The target is a DUF86 domain-containing protein from Sphingobium.

Target sequence: MLAEDRDLAYLQTIVLLAERIKAHLDKVTVAQFMDSYDDIDLLSYRLSMVGEYANKLSASFRASHDHMPWIAMIGLRNIVAHEYARVDPGRIWATATDDLAALEQLCRDQIKLREP

Starting nanobody (VHH), numbered sequentially along the chain: QVQLVETGGGLVQPGGSLRLSCTASGFTVKYFSMHWVRQAPGKGLEWLSSITGLGGEISYADSVKGRFTISRDNAKNTLYLQMNSLQPDDTAVYFCARYQGSFGPPGSLYWGQGTQVTVSS

Structure prediction before any mutation:
């Protein structure tokens, strides 16, 4: 299996996660989100999985898109998985609302290039 | 657009007091951890104090404990630093800051242009 084929599945998973995050945020205001452990935990989990799948992308893929902060994305997964008490809900919200769109667009563009 | 504007600096004698203000726009201060930092001439950034978003938990660097008080007015979307018993070593440009999101540029802050505090006899 080509490395390019493995990257396609991971890109598709990142896009799916981004879509689920957007659907979640469309249902809550920032005030409602901040008052809900369930919403905070769900968004934190989904963002951590974006980091997990960013880590699964091939090293050559990440090197060819080095403008993206790959290490920071992987780092968030580690915080959520191992240092739950250090999760900052405001920063989680800002990550989803401000930062995720650039990664999502990159993934969509790369998927388009790889599909017949 | 996230913006932070610091005001309230100036020249003060040793032992004096100042209150710094930080007016935020583009986000609701209540929901974010906010920080005061300073930069003395020729030095790096020094963290001074933080207040967490929802819990309002406050922390201070040892160098300013007992002299500085962080607070916020959520109705005005404004963060404050009350500085008492100022000493010449407190001379610096003071900034309020908020971290950018975790998937943004690594370790990046939103901060303003800062406000100069000068403690001199």
């Amino acid at each position: 299996m080509l490395a390019e084929d493995r990257d396609l599945a991971y890109l598709q998973t990142i896009v799916l996660l981004a879509e689920r995050i957007k659907a979640h945020l469309d249902k809550v205001t920032v005030a409602q989100f901040m008052d809900s452990y369930d919403d905070i935990d769900l968004l934190s989990y989904r963002l951590s999985m974006v980091g997990e799948y960013a880590n699964k992308l091939s090293a050559s893929f990440r090197a060819s898109h080095d403008h993206m902060p790959w290490i920071a994305m992987i780092g968030l997964r580690n915080i959520v998985a191992h240092e739950y008490a250090r999760v900052d809900p405001g920063r989680i919200w800002a990550t989803a609302t401000d930062d995720l769109a650039a990664l999502e667009q990159l993934c969509r563009d790369q998927i388009k290039l790889r599909e017949p | 657009q996230v913006q932070l504007v610091e005001t309230g600096g100036g020249l003060v004698q040793p032992g004096g007091s100042l209150r710094l203000s930080c007016t935020a726009s583009g986000f609701t201060v209540k929901y974010f951890s906010m920080h005061w930092v300073r930069q003395a001439p020729g030095k790096g950034l020094e963290w001074l104090s933080s207040i967490t978003g929802l819990g309002g938990e406050i922390s201070y660097a040892d160098s300013v404990k007992g002299r500085f008080t962080i607070s916020r007015d959520n109705a005005k979307n404004t963060l404050y630093l009350q500085m008492n018993s100022l000493q010449p070593d407190d001379t610096a440009v003071y900034f309020c800051a908020r971290y950018q999101g975790s998937f943004g540029p690594p370790g990046s802050l939103y901060w303003g242009q800062g406000t100069q505090v000068t403690v001199s006899s």

However plausible they look, all structures and binding effects here are computed, not measured.

## Mutant 1: F32Q

With F32Q in CDR1, predicted affinity falls. The binder's F32 rests against target G90, whereas the glutamine mutant cannot be placed reliably. A helical glycine leaves backbone exposed, which probably suits a flat ring better than a flexible amide. The starting design remains the current lead.

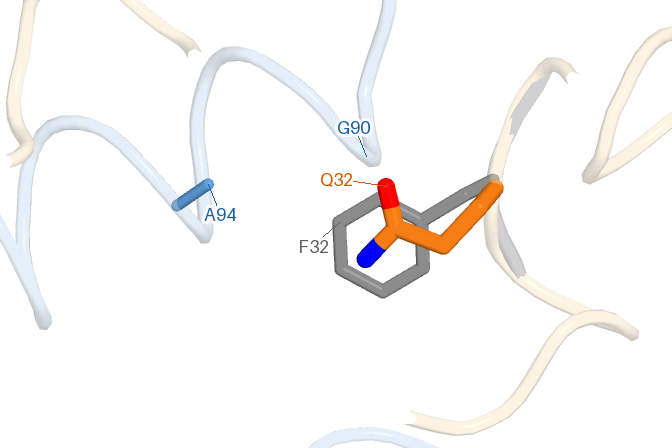
F32Q overlaid on the earlier pose near target G90 and A94, with the old side chain gray, the new one orange and target residues blue. These views use one predicted model apiece and draw its polar contacts as dashes; some don't hold up in repeat predictions, and the text doesn't count them.

## Mutant 2: G101A

G101A in CDR3 ranks lower. The glycine only grazes target R91, A94, T95 and D99, yet adding a methyl group leaves the binding mode uncertain. The loop may need glycine's small size or backbone freedom.

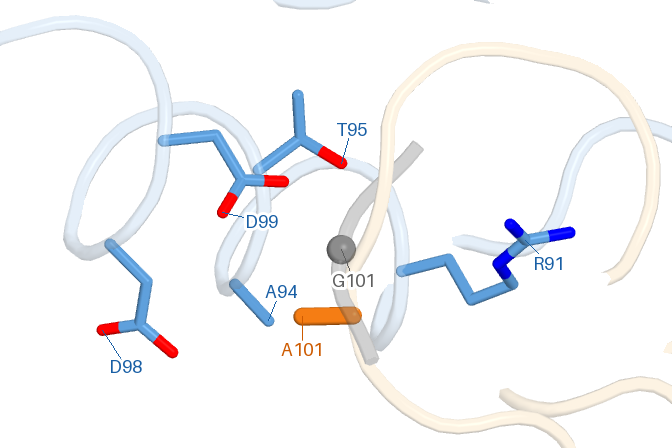
G101A beside target R91, A94, T95, D98 and D99.

## Mutant 3: F103L

The CDR3 edit F103L is predicted to be damaging. F103 nestles among target L47, V50, M73, L76, T95, D99 and L100, with a backbone hydrogen bond to D99. No dependable complex emerges for leucine, which may be too small to fill this largely hydrophobic pocket.

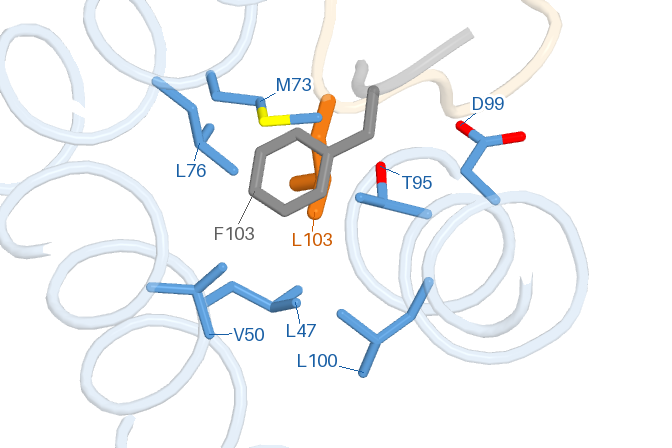
F103L overlaid on the earlier pose among target L47, V50, M73, L76 and L100.

## Mutant 4: S102Y

Predicted affinity rises sharply with S102Y in CDR3. Serine touches target L76 and T95 and makes backbone hydrogen bonds to T95 and D99. Tyrosine gives up the D99 bond but keeps the rest, reaches target I79, R91 and I92, and hydrogen-bonds to the backbone of D88. Binder F32 also gains contact with target A94.

The ring appears to fill space that serine leaves empty while carrying its hydroxyl to a polar partner. This mutant becomes the current lead.

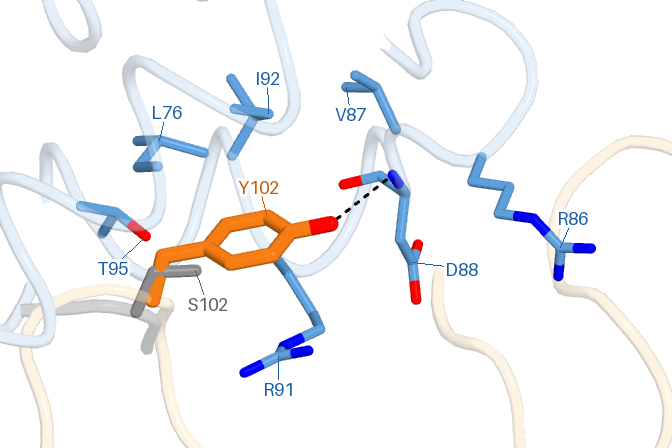
S102Y among target L76, D88, R91, I92 and T95.

## Mutant 5: Y31W

Y31W in CDR1 is expected to give a weaker binder. Tyrosine lies against target V30 and M34. Tryptophan adds target A31, but neighbouring binder F32 loses target A94. The bulkier ring may shift the loop, so an added contact need not be a net gain.

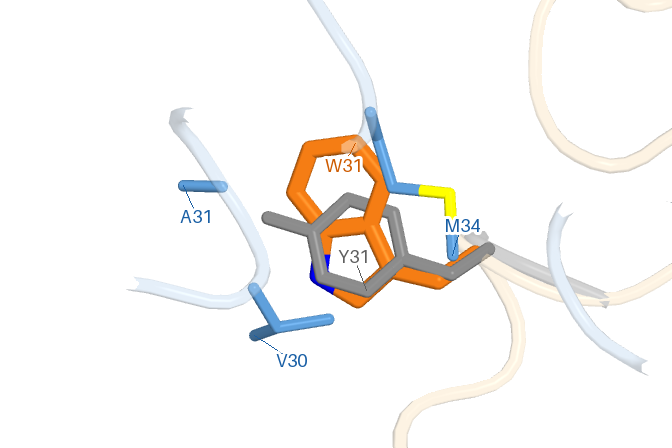
Y31W next to target V30, A31 and M34.

## Mutant 6: Y102Q

The predicted effect of Y102Q is strongly negative. Tyrosine's extensive packing and its bond to the target D88 backbone give way to a complex too uncertain to interpret. Glutamine can form hydrogen bonds, but presumably cannot replace a broad ring against target L76, I79 and I92.

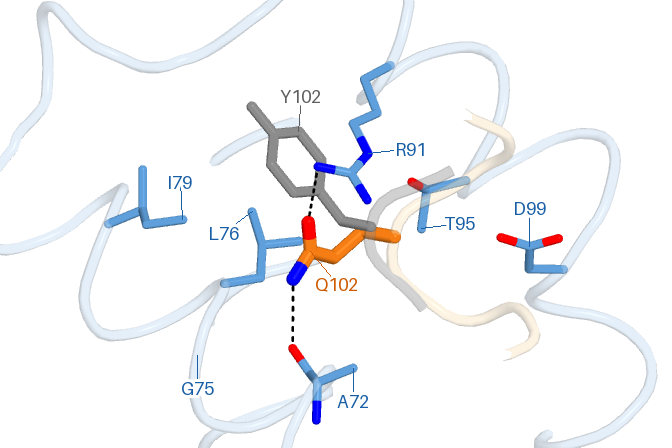
Y102Q with target L76, I79, R91 and T95 nearby.

## Mutant 7: R98W

R98W, at the base of CDR3, ranks lower. Arginine just brushes target A94, and tryptophan finds no lasting partner. Elsewhere, binder F32 trades target A94 for R91, and binder Y31 loses target V30. The backbone bond to target R91 passes from binder Q100 to G101, while binder G53 gains one to target D88. These scattered changes suggest that R98 helps position the loops.

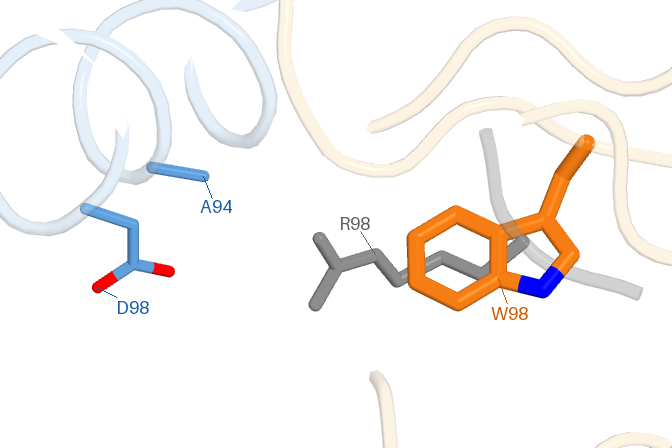
R98W near target A94 and D98.

## Mutant 8: S33N

Predicted affinity falls with S33N in CDR1. Serine hydrogen-bonds to target D88, while asparagine merely touches it. The short hydroxyl side chain seems to have the reach and angle that this carboxylate requires.

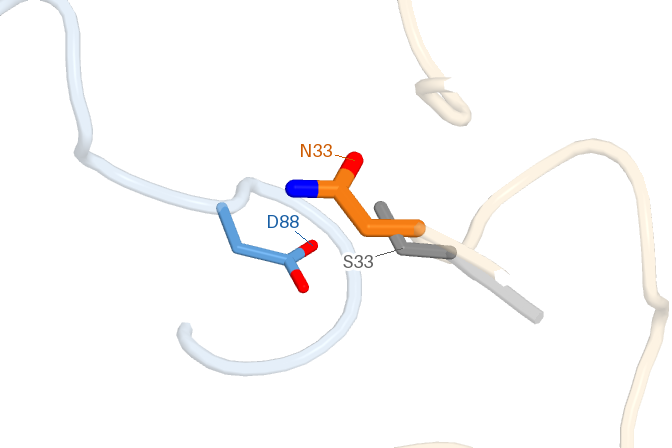
S33N beside target D88.

## Mutant 9: F32E

F32E is predicted to be severely damaging. In the current lead the ring covers target G90 and A94, but with glutamate no convincing arrangement is found. As with glutamine, an aromatic surface disappears, and burying a charge here would probably add to the cost.

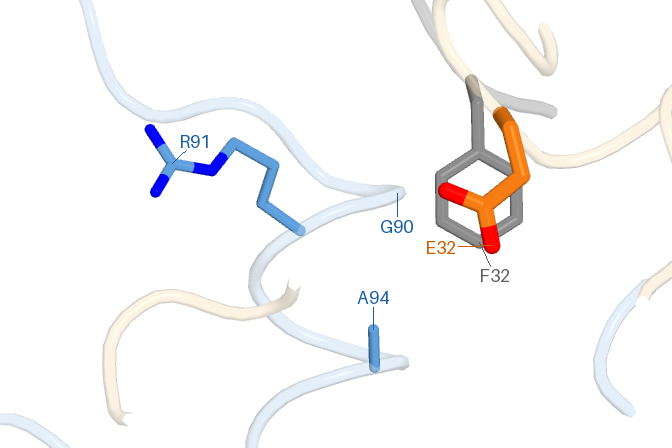
F32E near target G90, R91 and A94.

## Mutant 10: G101F

G101F ranks far lower. Where glycine skims the surface, phenylalanine presses against target A94, D98 and D99 and makes a backbone bond to R91, while binder Q100 loses its own. The contacts alone do not explain so large a drop. Together with G101A, it suggests that a side chain here strains the loop's fit.

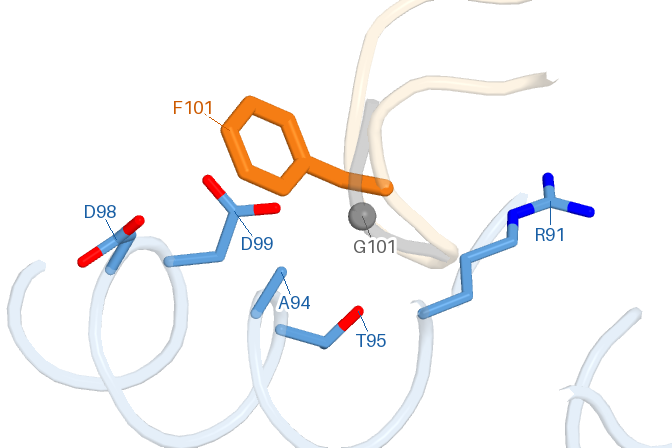
G101F among target R91, A94, T95, D98 and D99.

## Mutant 11: Y102F

Y102F has a negative predicted effect. Phenylalanine preserves the packing and the backbone bond to target T95, losing only the hydrogen bond to the target D88 backbone. This comparison isolates the hydroxyl, and the much larger penalty for glutamine suggests that the ring matters too.

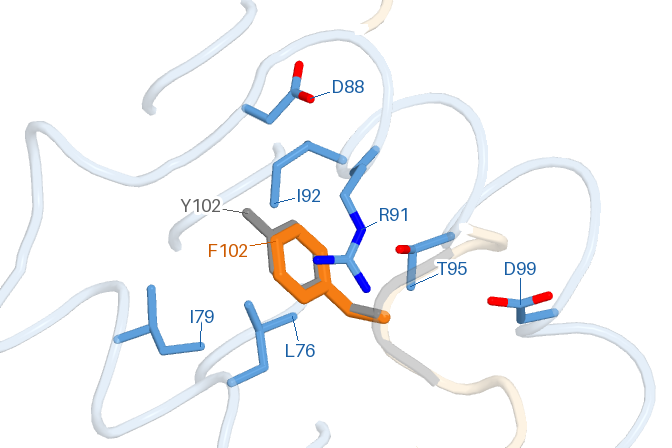
Y102F among target L76, I79, D88, R91, I92 and T95.

## Mutant 12: G104R

G104R in CDR3 is predicted to be advantageous. Glycine makes only glancing contact with target P69, A72 and D99. Arginine lies against D99 and forms a salt bridge with it, the likely source of the gain. The edit joins S102Y in the current lead.

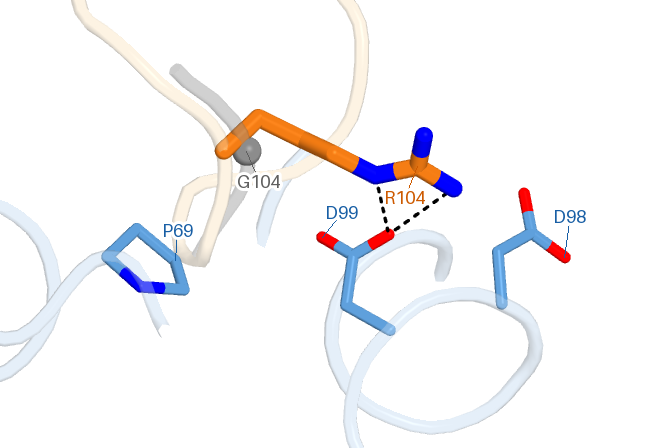
G104R near target P69, D98 and D99.

## Mutant 13: Q100R

Q100R in CDR3 leaves predicted affinity about level. Both residues bond to target R91 through their backbone, so the side chain probably contributes little. The current lead keeps Q100.

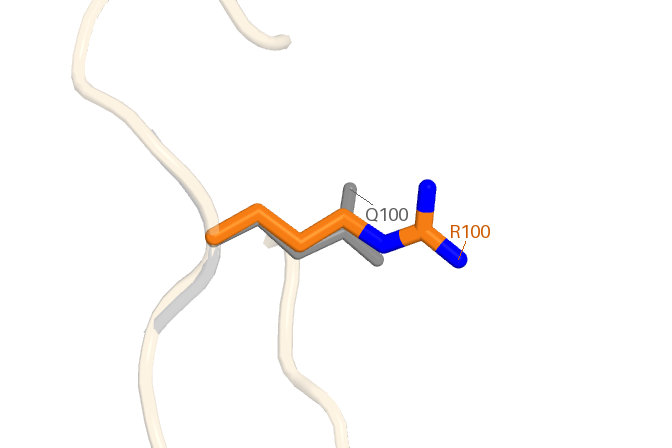
Q100R, with no target residue close enough to draw.

## Mutant 14: Y99E

With Y99E in CDR3, the nanobody is expected to be a stronger binder. Tyrosine simply leans on target R91, whereas glutamate keeps that contact and adds a salt bridge. Binder G101 also gains a backbone bond to R91, though binder Y102 loses its packing against target T95. Charge pairing plausibly outweighs that loss, and the edit is carried into the current lead.

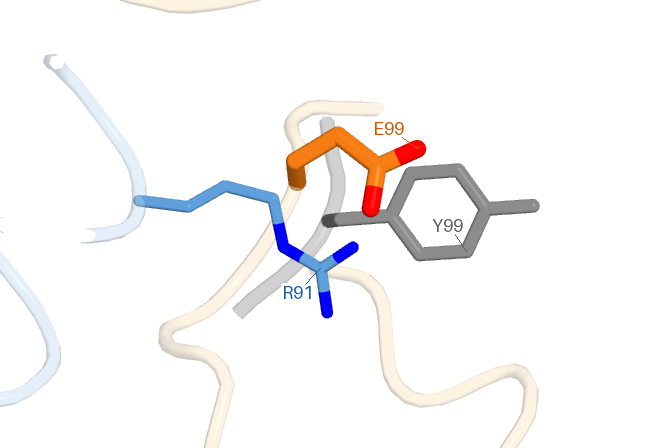
Y99E beside target R91.

## Mutant 15: Q100L

Q100L is predicted to be tolerated, with no clear gain, and is not kept. The backbone bond to target R91 persists. Polar, charged and hydrophobic residues now rank alike here, as expected of a main-chain contact.

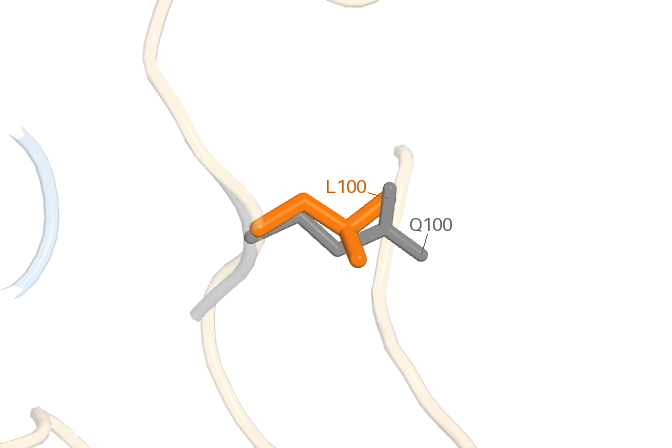
Q100L, with no target residue within drawing range.

## Mutant 16: E99D

Predicted affinity falls with E99D. The binder's new aspartate still touches target R91, but loses the salt bridge and sits near the negatively charged target D88. Shortening the side chain by one carbon apparently exchanges attraction for repulsion.

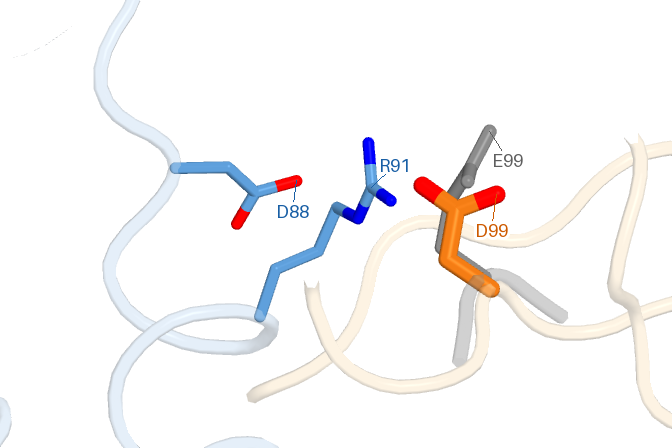
E99D with target D88 and R91.

## Mutant 17: F32Y

F32Y ranks about the same as the current lead, so F32 stays. Either ring rests on target G90. Set beside the glutamine and glutamate mutants, this points to the aromatic face as the useful feature.

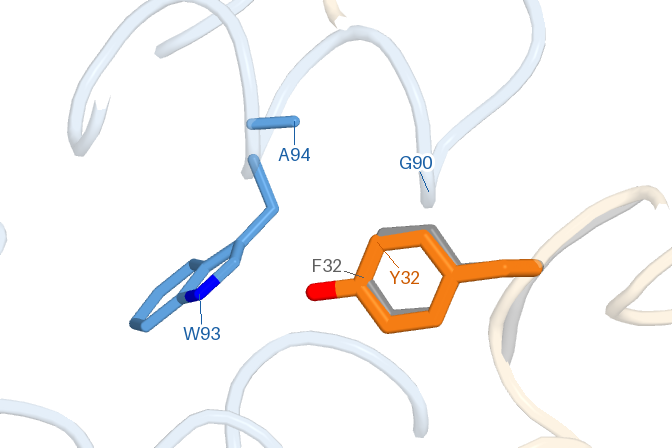
F32Y near target G90, W93 and A94.

## Mutant 18: R104K

The predicted effect of R104K is neutral. Lysine retains both the packing and the salt bridge with target D99, suggesting that positive charge matters more than arginine's particular shape. The current lead keeps R104.

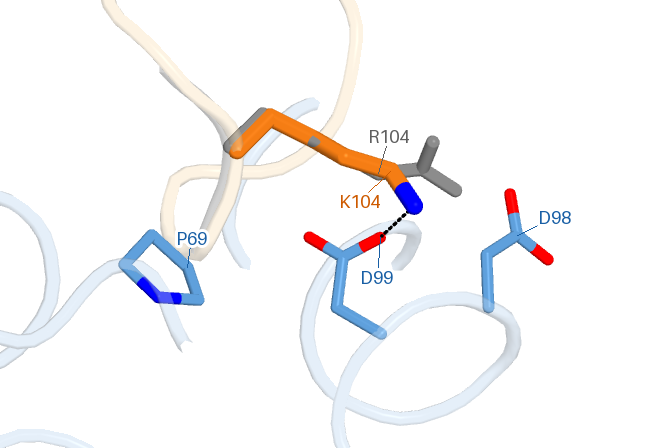
R104K near target P69, D98 and D99.

## The final design and what the target favors

The best design overall carries Y99E+S102Y+G104R and is predicted to bind far more strongly than the start, with a confidently modelled interface.

Final sequence: QVQLVETGGGLVQPGGSLRLSCTASGFTVKYFSMHWVRQAPGKGLEWLSSITGLGGEISYADSVKGRFTISRDNAKNTLYLQMNSLQPDDTAVYFCAREQGYFRPPGSLYWGQGTQVTVSS

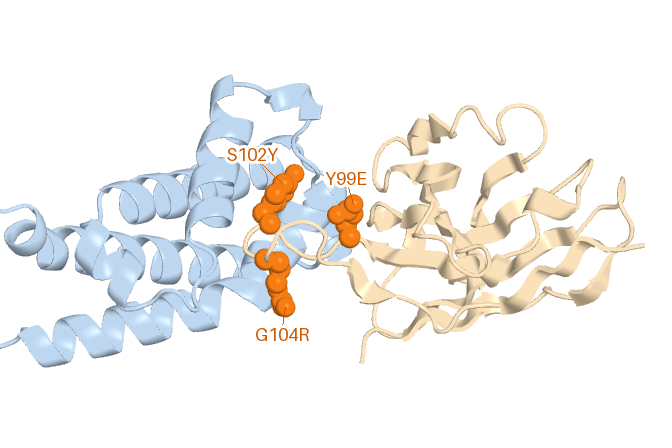
The whole final complex, with the target pale blue, the binder pale orange and side chains that differ from the start as orange spheres.

The predictions favor a CDR3 with an aromatic centre flanked by complementary charges. Binder F103 occupies the pocket around target L47, V50, M73 and L76. Binder Y102 covers target L76, I79 and I92 while its hydroxyl reaches the D88 backbone. On either side, binder position 99 does best with glutamate, long enough to pair with target R91, and position 104 with arginine or lysine facing target D99.

In CDR1, they favor tyrosine at 31 against the target's V30 and M34, phenylalanine or tyrosine at 32 over its G90, and serine at 33 bonded to its D88. Binder position 100 accepts varied side chains, while R98 and G101 are best left alone. The computed results argue against replacing the rings at 32, 102 or 103 with nonaromatic groups, adding bulk at 31, 33 or 101, and shortening the acid at 99.